Reading a nanobody interface on an Ead/Ea22-like family protein, one mutation at a time

The target is an Ead/Ea22-like family protein from Enterobacteriaceae, and the binder is a nanobody.

Target sequence: MSNIDKLMEKLKSAALKLNCEQWQTRNGFSGVEVIVKGSVVKGHGCVSYQPVASELVDTKTAKAIALFCPANILALLDELEAKDKRIAELERKEQHSERQSVIDALAGSGEEWSDIEEYMQKWDAERAAAAGKGE

Starting nanobody sequence: QVQLVESGGGLVRPGGSLRLSCAASGSTSGIGYMGWYRQAPGKQRELVARIFRGGIIVYADSVKGRFTISRDNAKNAVYLQMNSLKPEDTAVYYCNAQDYSGPEGEYWGQGTQVTVSS

In silico complex, binder last:
């Protein structure tokens, strides 16, 4: 497992543990803070909310922290996983198309299907070895 | 611009089931995740379930095992199958969607009432 794969797993786990929360900034009495988005409740002259971080140095830092919220991390990871699956699918389609061209050429030259099948087993093994995949 | 229309709410006895539906219309190609929030009287709105377009799903602990979220990307729709309903599930349920393409990409439906009582 690569170092980046380990980091992605850590990010996913942390974001799931925080229930896919969204965050936002808020101006507090003691400085800028980050709160759970939508957690503000007003009533009877009181305001309550769920804090994430407080006493932040400046607004830029607070906005960055809010942007890195669990929901956005999961959105990024979800798109990366979907793209990885799509790349793998396209690679399989390319291999299948290449493989089919070899079969069509052998069949067009009059080879028997049992000989074609035997040849293609060797062909598959050679390409798996070249791709670095173990057997 | 995205508009969300919920349906499927109603009155049901404890232990019963309901299926909520939410259809998105308008400029929907940028929607990344869809989900459901709920708000009971006197309580904060809480996330119930969220499904990302790549298939990641998140549930609130209180509904795990009882509720199932699913998504039809071709129809731009999200569904919430609610089984083994309890009186504490009584709330207004809101469909929510997030469009990744802009800072104001959050959309909400008007809500549908779910009432679980004898």
């Amino acid at each position: 497992m690569s170092n980046i794969d380990k980091l992605m797993e850590k990010l996913k786990s942390a974001a799931l543990k925080l229930n896919c929360e969204q965050w936002q900034t808020r101006n507090g009495f003691s400085g800028v803070e980050v709160i759970v988005k939508g957690s503000v409740v007003k009533g009877h002259g009181c305001v309550s909310y769920q804090p994430v971080a407080s006493e932040l140095v400046d607004t830029k830092t607070a906005k960055a922290i809010a942007l890195f919220c669990p929901a956005n991390i999961l959105a990024l990871l979800d798109e990366l996983e979907a793209k990885d699956k799509r790349i793998a699918e396209l690679e399989r389609k390319e291999q299948h198309s290449e493989r089919q061209s070899v079969i069509d050429a052998l069949a067009g030259s009059g080879e028997e299907w049992s000989d074609i099948e035997e040849y293609m087993q060797k062909w598959d093994a050679e390409r798996a070895a070249a791709a670095g995949k173990g057997e | 611009q995205v508009q969300l229309v919920e349906s499927g709410g109603g009155l049901v006895r404890p232990g019963g089931s309901l299926r909520l539906s939410c259809a998105a219309s308008g400029s929907t190609s940028g929607i990344g995740y869809m989900g459901w929030y709920r708000q009971a009287p006197g309580k904060q709105r809480e996330l119930v379930a969220r499904i990302f377009r790549g298939g990641i799903i998140v549930y609130a602990d209180s509904v795990k095992g009882r509720f199932t979220i699913s998504r039809d990307n071709a129809k731009n729709a999200v569904y919430l199958q609610m089984n083994s309903l309890k009186p504490e599930d009584t709330a207004v349920y809101y469909c929510n969607a997030q469009d990744y393409s802009g800072p104001e990409g959050e959309y909400w439906g008007q809500g549908t009432q779910v009432t679980v009582s004898s």

Every structure and every effect on binding described here is the output of a prediction model, not a laboratory measurement; residues are numbered sequentially along each chain as shown.

1. The first round takes Gln98→Trp, in the nanobody's CDR3 loop. In the starting design, Gln98 hydrogen-bonds to the target's Gln22. Can a large aromatic side chain take over from a mid-sized polar one here? The mutation is computed to be unfavorable, so the starting design remains the current lead. Trp98 has no confidently modelled position, so its new contacts can't be read. A plausible reason is that a bulky, mostly nonpolar ring is a poor stand-in for an amide facing a polar glutamine.

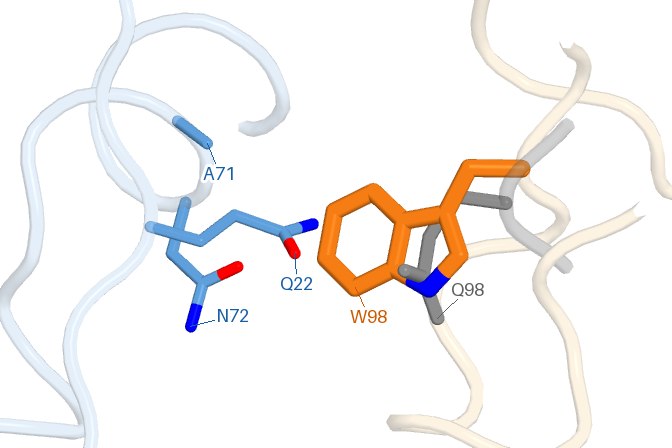
Gln98→Trp in close-up, with the old side chain in gray, the new one in orange and the target's Gln22, Ala71 and Asn72 in blue. Here and below, any dashes link polar atoms that lie close in one sampled model; the text counts only contacts that most of the models share.

2. Next come two mutations together in CDR2, Phe52→Pro and Arg53→Thr. Phe52 packs against the target's Cys20, Leu74, Ala75 and Asp78, while Arg53 forms a salt bridge with the target's Glu79. What happens when a ring and a positive charge are both replaced by smaller, uncharged groups? The pair is computed to be strongly unfavorable, and the lead is unchanged. Neither new residue is placed with confidence. The likely cost is the loss of aromatic packing, of the charge pairing, or of both; this round can't separate them.

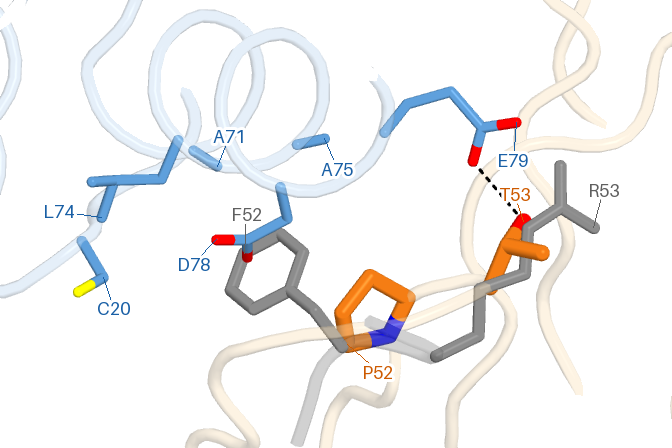
Phe52→Pro and Arg53→Thr in close-up, with the target's Cys20, Ala71, Leu74, Ala75, Asp78 and Glu79.

3. At the far end of CDR2, this round makes Val58→Tyr. Val58 packs on the target's Asn19 and Cys20. Would a larger side chain, with a ring and a hydroxyl, fit in the same place? The model's answer is that it is computed to be favorable, and Tyr58 joins the current lead. The new side chain still packs on Asn19 and Cys20, reaches Leu16 as well, and hydrogen-bonds to Asn19. Tyrosine probably helps by pairing a broad nonpolar surface with a polar group, where valine has only a small nonpolar one.

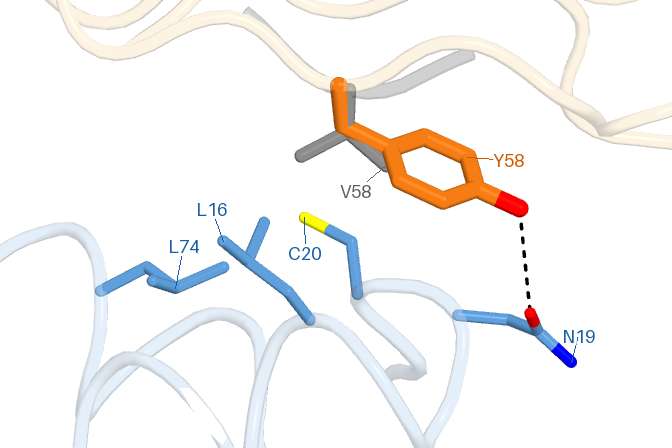
Val58→Tyr in close-up, with the target's Leu16, Asn19, Cys20 and Leu74.

4. Arg50→Leu is also in CDR2. The arginine side chain hydrogen-bonds to the backbone of the target's Cys20 and packs on that same residue. Is the packing enough, or does the polar end matter? Leucine is computed to be unfavorable, and Arg50 stays. Leu50 has only marginal contact with Cys20. Elsewhere, Gln44 now packs on the target's Ser39 and Tyr58 hydrogen-bonds to the backbone of Asn19, but Tyr58 loses its packing on Leu16. Leucine has no polar group with which to replace arginine's hydrogen bond, which may explain the result.

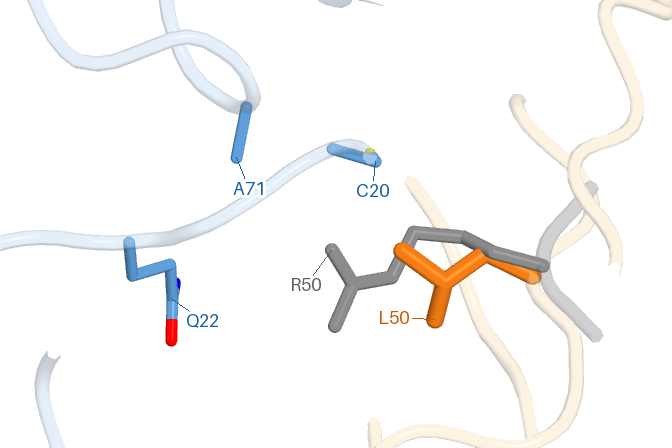
Arg50→Leu in close-up, with the target's Cys20, Gln22 and Ala71.

5. This round returns to position 52 with Phe52→Tyr. The phenylalanine still packs on the target's Cys20, Leu74, Ala75 and Asp78. What does adding one hydroxyl to the ring do? It is computed to be neutral, so Phe52 stays in the lead. Tyr52 hydrogen-bonds to the backbone of the target's Ala71 and keeps its packing on Leu74, Ala75 and Asp78, but gives up Cys20. Gln44 gains a hydrogen bond to the target's Gln50, while Arg50 no longer packs on Cys20. The polar gain and the lost packing may roughly cancel.

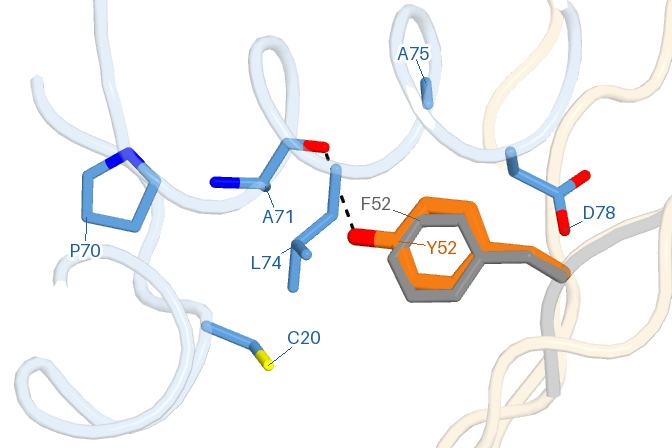
Phe52→Tyr in close-up, with the target's Cys20, Pro70, Ala71, Leu74, Ala75 and Asp78.

6. Ile56→Asn is another CDR2 mutation. The isoleucine side chain packs on the target's Lys12 and Asp78, and the residue's backbone hydrogen-bonds to Asp78. Does this spot prefer a greasy side chain or a polar one? Asparagine is computed to be favorable and is carried forward. The backbone hydrogen bond remains, and the new side chain adds hydrogen bonds to Asp78 and Glu81. Beyond this position, Gln44 packs on Ser39, Arg45 makes a backbone-to-backbone hydrogen bond with Gly38, and Leu47 packs on Cys20, while Tyr58 loses Leu16. The simplest reading is that an amide can hydrogen-bond with the target's acidic residues and isoleucine can't.

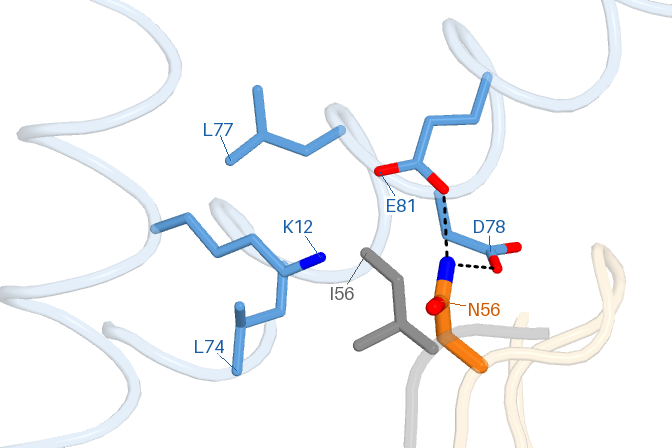
Ile56→Asn in close-up, with the target's Lys12, Leu74, Leu77, Asp78 and Glu81.

7. Now Gly54→Tyr, still in CDR2. Gly54 has no side chain, and touches the target through a backbone hydrogen bond to Asp78. Is there useful room here for a large ring? The change is computed to be neutral, and glycine stays. Tyr54 keeps the backbone hydrogen bond and packs on the target's Asp78, Glu79 and Ala82, and Asn56 gains a hydrogen bond to Lys12. Against that, Arg53 loses its salt bridge with Glu79 and Arg45 its hydrogen bond with Gly38. The added packing may be paid for by those losses.

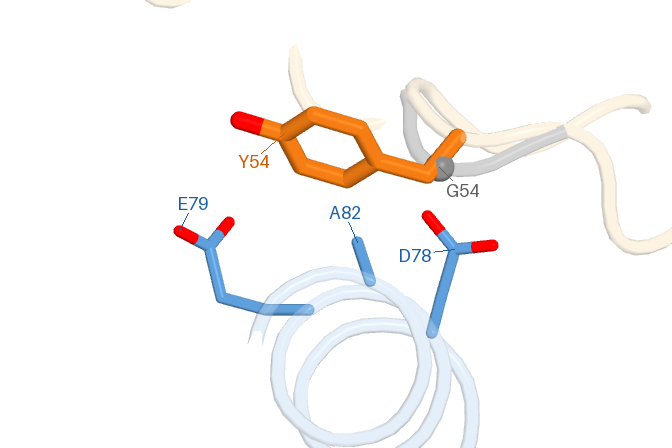
Gly54→Tyr in close-up, with the target's Asp78, Glu79 and Ala82.

8. Two CDR2 positions change together here: Phe52→Val and Tyr58→His. Phe52 packs on the target's Cys20, Leu74, Ala75 and Asp78. Tyr58 packs on Asn19 and Cys20, and hydrogen-bonds to both the side chain and the backbone of Asn19. Can two smaller side chains hold the same surface? Together they are computed to be strongly unfavorable, and the lead stands. Neither Val52 nor His58 has a confident modelled position. Lost bulk is a reasonable suspect, but the round doesn't show which position matters more.

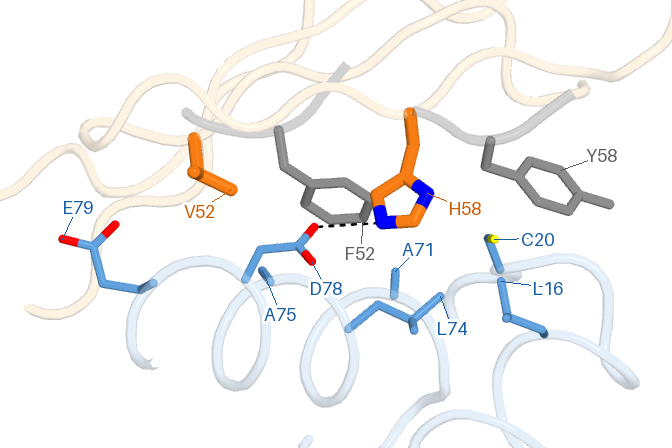
Phe52→Val and Tyr58→His in close-up, with the target's Leu16, Cys20, Ala71, Leu74, Ala75, Asp78 and Glu79.

9. This round combines Gly32→Ser in CDR1 with Phe52→Tyr in CDR2. Gly32 has no steady contact with the target, and Phe52 has the packing just described. Does the tyrosine behave differently in this company, now that residue 56 is asparagine? The pair is computed to be favorable, and both mutations enter the current lead. Ser32 still has no steady contact. Tyr52 hydrogen-bonds to the backbone of Ala71 and packs on Leu74, Ala75 and Asp78. Arg45 now packs on Gly38, Arg50 on Ala71 and Tyr58 on Lys12; lost are Leu47's packing on Cys20, Gly55's backbone hydrogen bond to Asp78 and Tyr58's bond to the backbone of Asn19. These contacts don't settle which mutation, or which combination, is responsible.

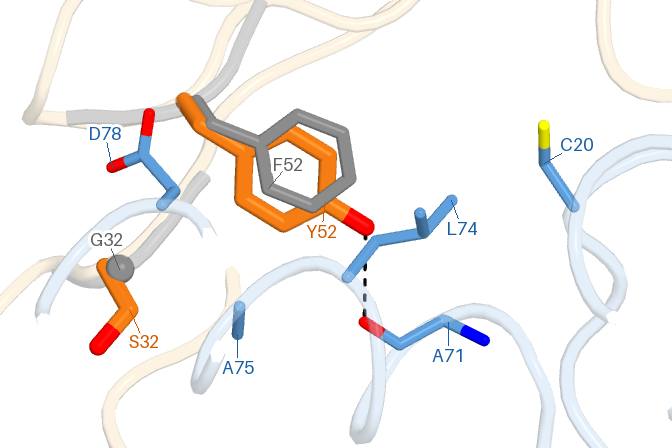
Gly32→Ser and Phe52→Tyr in close-up, with the target's Cys20, Ala71, Leu74, Ala75 and Asp78.

10. Arg50→Ile and Asn56→Ala come together in CDR2. Arg50 hydrogen-bonds to the backbone of Cys20 and packs on Ala71; Asn56 bonds to Asp78 through its backbone, and to Asp78 and Glu81 through its side chain. How much depends on these polar groups? Removing both is computed to be unfavorable, and neither mutation is kept. Ile50 has no steady contact, and Ala56 retains only the backbone hydrogen bond, though Asn96 gains one to Gln22. The lost side-chain hydrogen bonds are the likely cost, with the share of each position unknown.

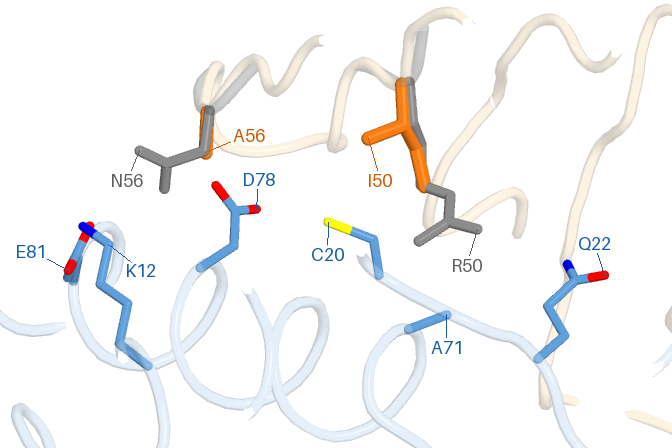
Arg50→Ile and Asn56→Ala in close-up, with the target's Lys12, Cys20, Gln22, Ala71, Asp78 and Glu81.

11. In CDR3, the mutation is Tyr100→Arg. Tyr100 hydrogen-bonds to the target's Asn72 and packs on Asn72 and Ala75. With the acidic Glu79 nearby, what would a positive charge do? It is computed to be strongly unfavorable, and Tyr100 stays. Arg100 does form a salt bridge with Glu79, but the contacts with Asn72 and Ala75 go. So does the packing of Arg45 on Gly38, Arg50 on Ala71 and Tyr58 on Lys12. Perhaps a charged group simply suits the uncharged Asn72 and Ala75 surface poorly, and the salt bridge doesn't compensate.

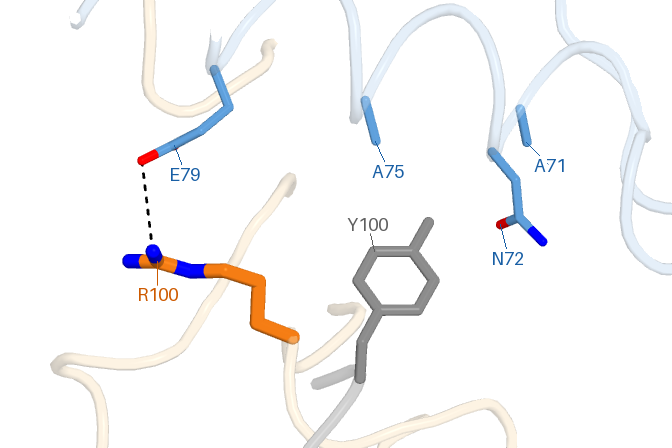
Tyr100→Arg in close-up, with the target's Ala71, Asn72, Ala75 and Glu79.

12. Tyr100→Leu is paired with Gly102→Leu, also in CDR3. Tyr100 has the same contacts with Asn72 and Ala75 as before, and Gly102 has no steady contact. Can an uncharged, non-aromatic side chain serve at position 100? The pair is computed to be neutral, so the lead keeps Tyr100 and Gly102. Leu100 packs on Asn72 alone, Leu102 touches nothing steadily, and Gln44 gains a hydrogen bond to the backbone of Ser39. Leucine may be tolerated because it remains nonpolar and uncharged, though a hidden contribution from Leu102 can't be excluded.

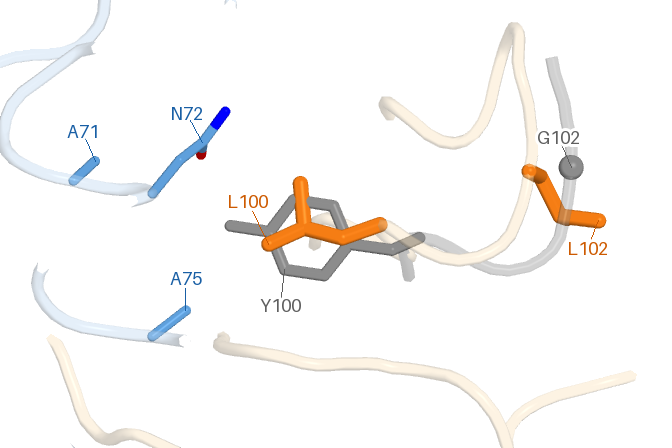
Tyr100→Leu and Gly102→Leu in close-up, with the target's Ala71, Asn72 and Ala75.

13. Tyr58→Leu tests position 58 by itself. In the current lead, Tyr58 packs on the target's Lys12, Leu16, Cys20 and Leu74. Is a nonpolar side chain sufficient, or is the larger ring needed? Leucine is computed to be unfavorable, and Tyr58 stays. Leu58 still packs on Cys20 and Leu74 but misses Lys12 and Leu16. Gly55 and Asn56 gain hydrogen bonds, to Asp78 and Lys12 respectively, while Tyr33 loses Ala71 and Arg45 loses its contacts with Gly38. Leucine's smaller size probably explains its shorter list of partners.

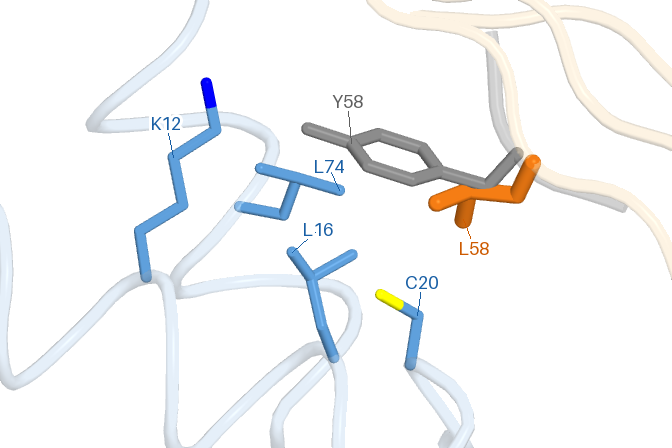
Tyr58→Leu in close-up, with the target's Lys12, Leu16, Cys20 and Leu74.

14. Two CDR3 mutations arrive together: Gln98→Leu and Glu106→Trp. Gln98 now makes only slight contact with Gln22, whereas Glu106 packs on the target's Lys37 and forms a salt bridge with it. Could broad nonpolar contact replace that charge pairing? The pair is computed to be strongly unfavorable, and the lead is unchanged. Trp106 packs on Gln22, Trp23, Lys37 and Cys69, and Leu98 lightly meets Asn72 and Ala75. Gln44, Arg53 and Asn96 also gain contacts, but Tyr58 loses Lys12 and Tyr100 loses Ala75. The broken salt bridge is a likely contributor, though the two mutations aren't separated.

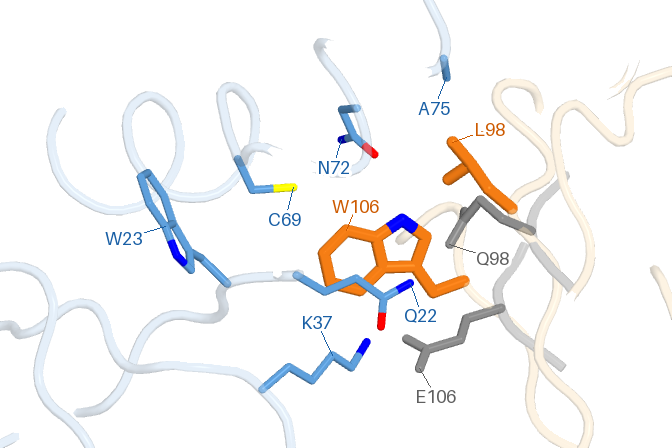
Gln98→Leu and Glu106→Trp in close-up, with the target's Gln22, Trp23, Lys37, Cys69, Asn72 and Ala75.

15. Tyr100→Glu puts a negative charge in CDR3 where Tyr100 hydrogen-bonds to Asn72 and packs on Asn72 and Ala75. Does the sign of the charge make a difference? Glutamate is computed to be strongly unfavorable, and the tyrosine stays. Glu100 has no steady contact with the target. Gly55 regains its backbone hydrogen bond to Asp78, but Arg45 loses its packing on Gly38, Arg50 on Ala71 and Glu106 on Lys37. As with arginine, a charge seems ill-suited to this uncharged patch.

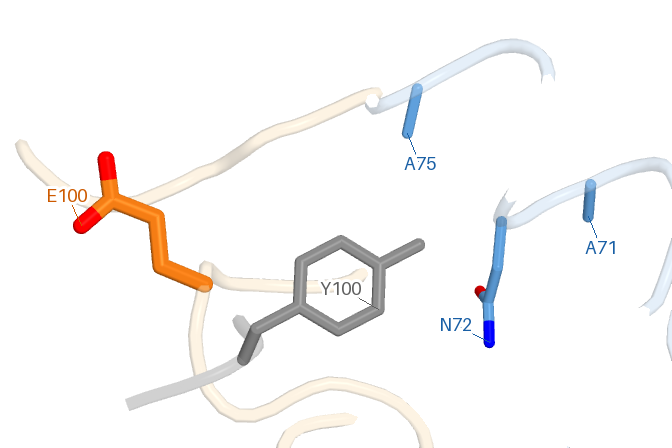
Tyr100→Glu in close-up, with the target's Ala71, Asn72 and Ala75.

The best design overall is therefore the lead from round 9, carrying Gly32→Ser, Phe52→Tyr, Ile56→Asn and Val58→Tyr. Its binding is predicted to be far better than the starting design's, and its modelled interface is held with moderate confidence.

Best nanobody sequence: QVQLVESGGGLVRPGGSLRLSCAASGSTSGISYMGWYRQAPGKQRELVARIYRGGNIYYADSVKGRFTISRDNAKNAVYLQMNSLKPEDTAVYYCNAQDYSGPEGEYWGQGTQVTVSS

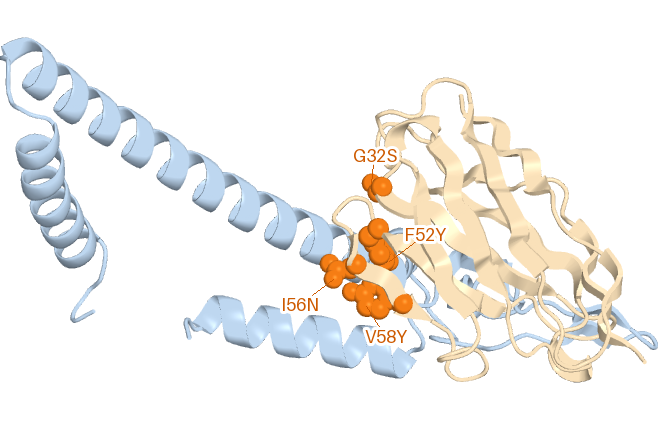
The whole final complex, with the target in pale blue, the nanobody in pale orange and the side chains that differ from the start as orange spheres.

What does this target want from a binder? The predictions favor a CDR2 that carries much of the interface. Position 58 favors tyrosine, whose size spans Lys12, Leu16, Cys20 and Leu74; valine and leucine each do worse. Position 50 favors arginine, which hydrogen-bonds to the backbone of Cys20, over leucine and probably isoleucine. Position 56 favors asparagine over isoleucine, facing Asp78 and Glu81. Position 52 appears to want an aromatic ring, phenylalanine or tyrosine, although its smaller replacements were only tried alongside other mutations.

In CDR3, position 100 favors an uncharged side chain: tyrosine works, leucine appears tolerated, and either charge is best avoided. Gln98 is better not replaced by tryptophan. Keeping Glu106 opposite Lys37 looks sensible, as does keeping Arg53 opposite Glu79, but neither was tested alone, and the round with Tyr54 lost the Arg53 salt bridge at no predicted net cost. The broader lesson is to match polar groups to the target's polar and acidic residues, keep large rings over its nonpolar surface, and not assume that one new contact repays those it displaces.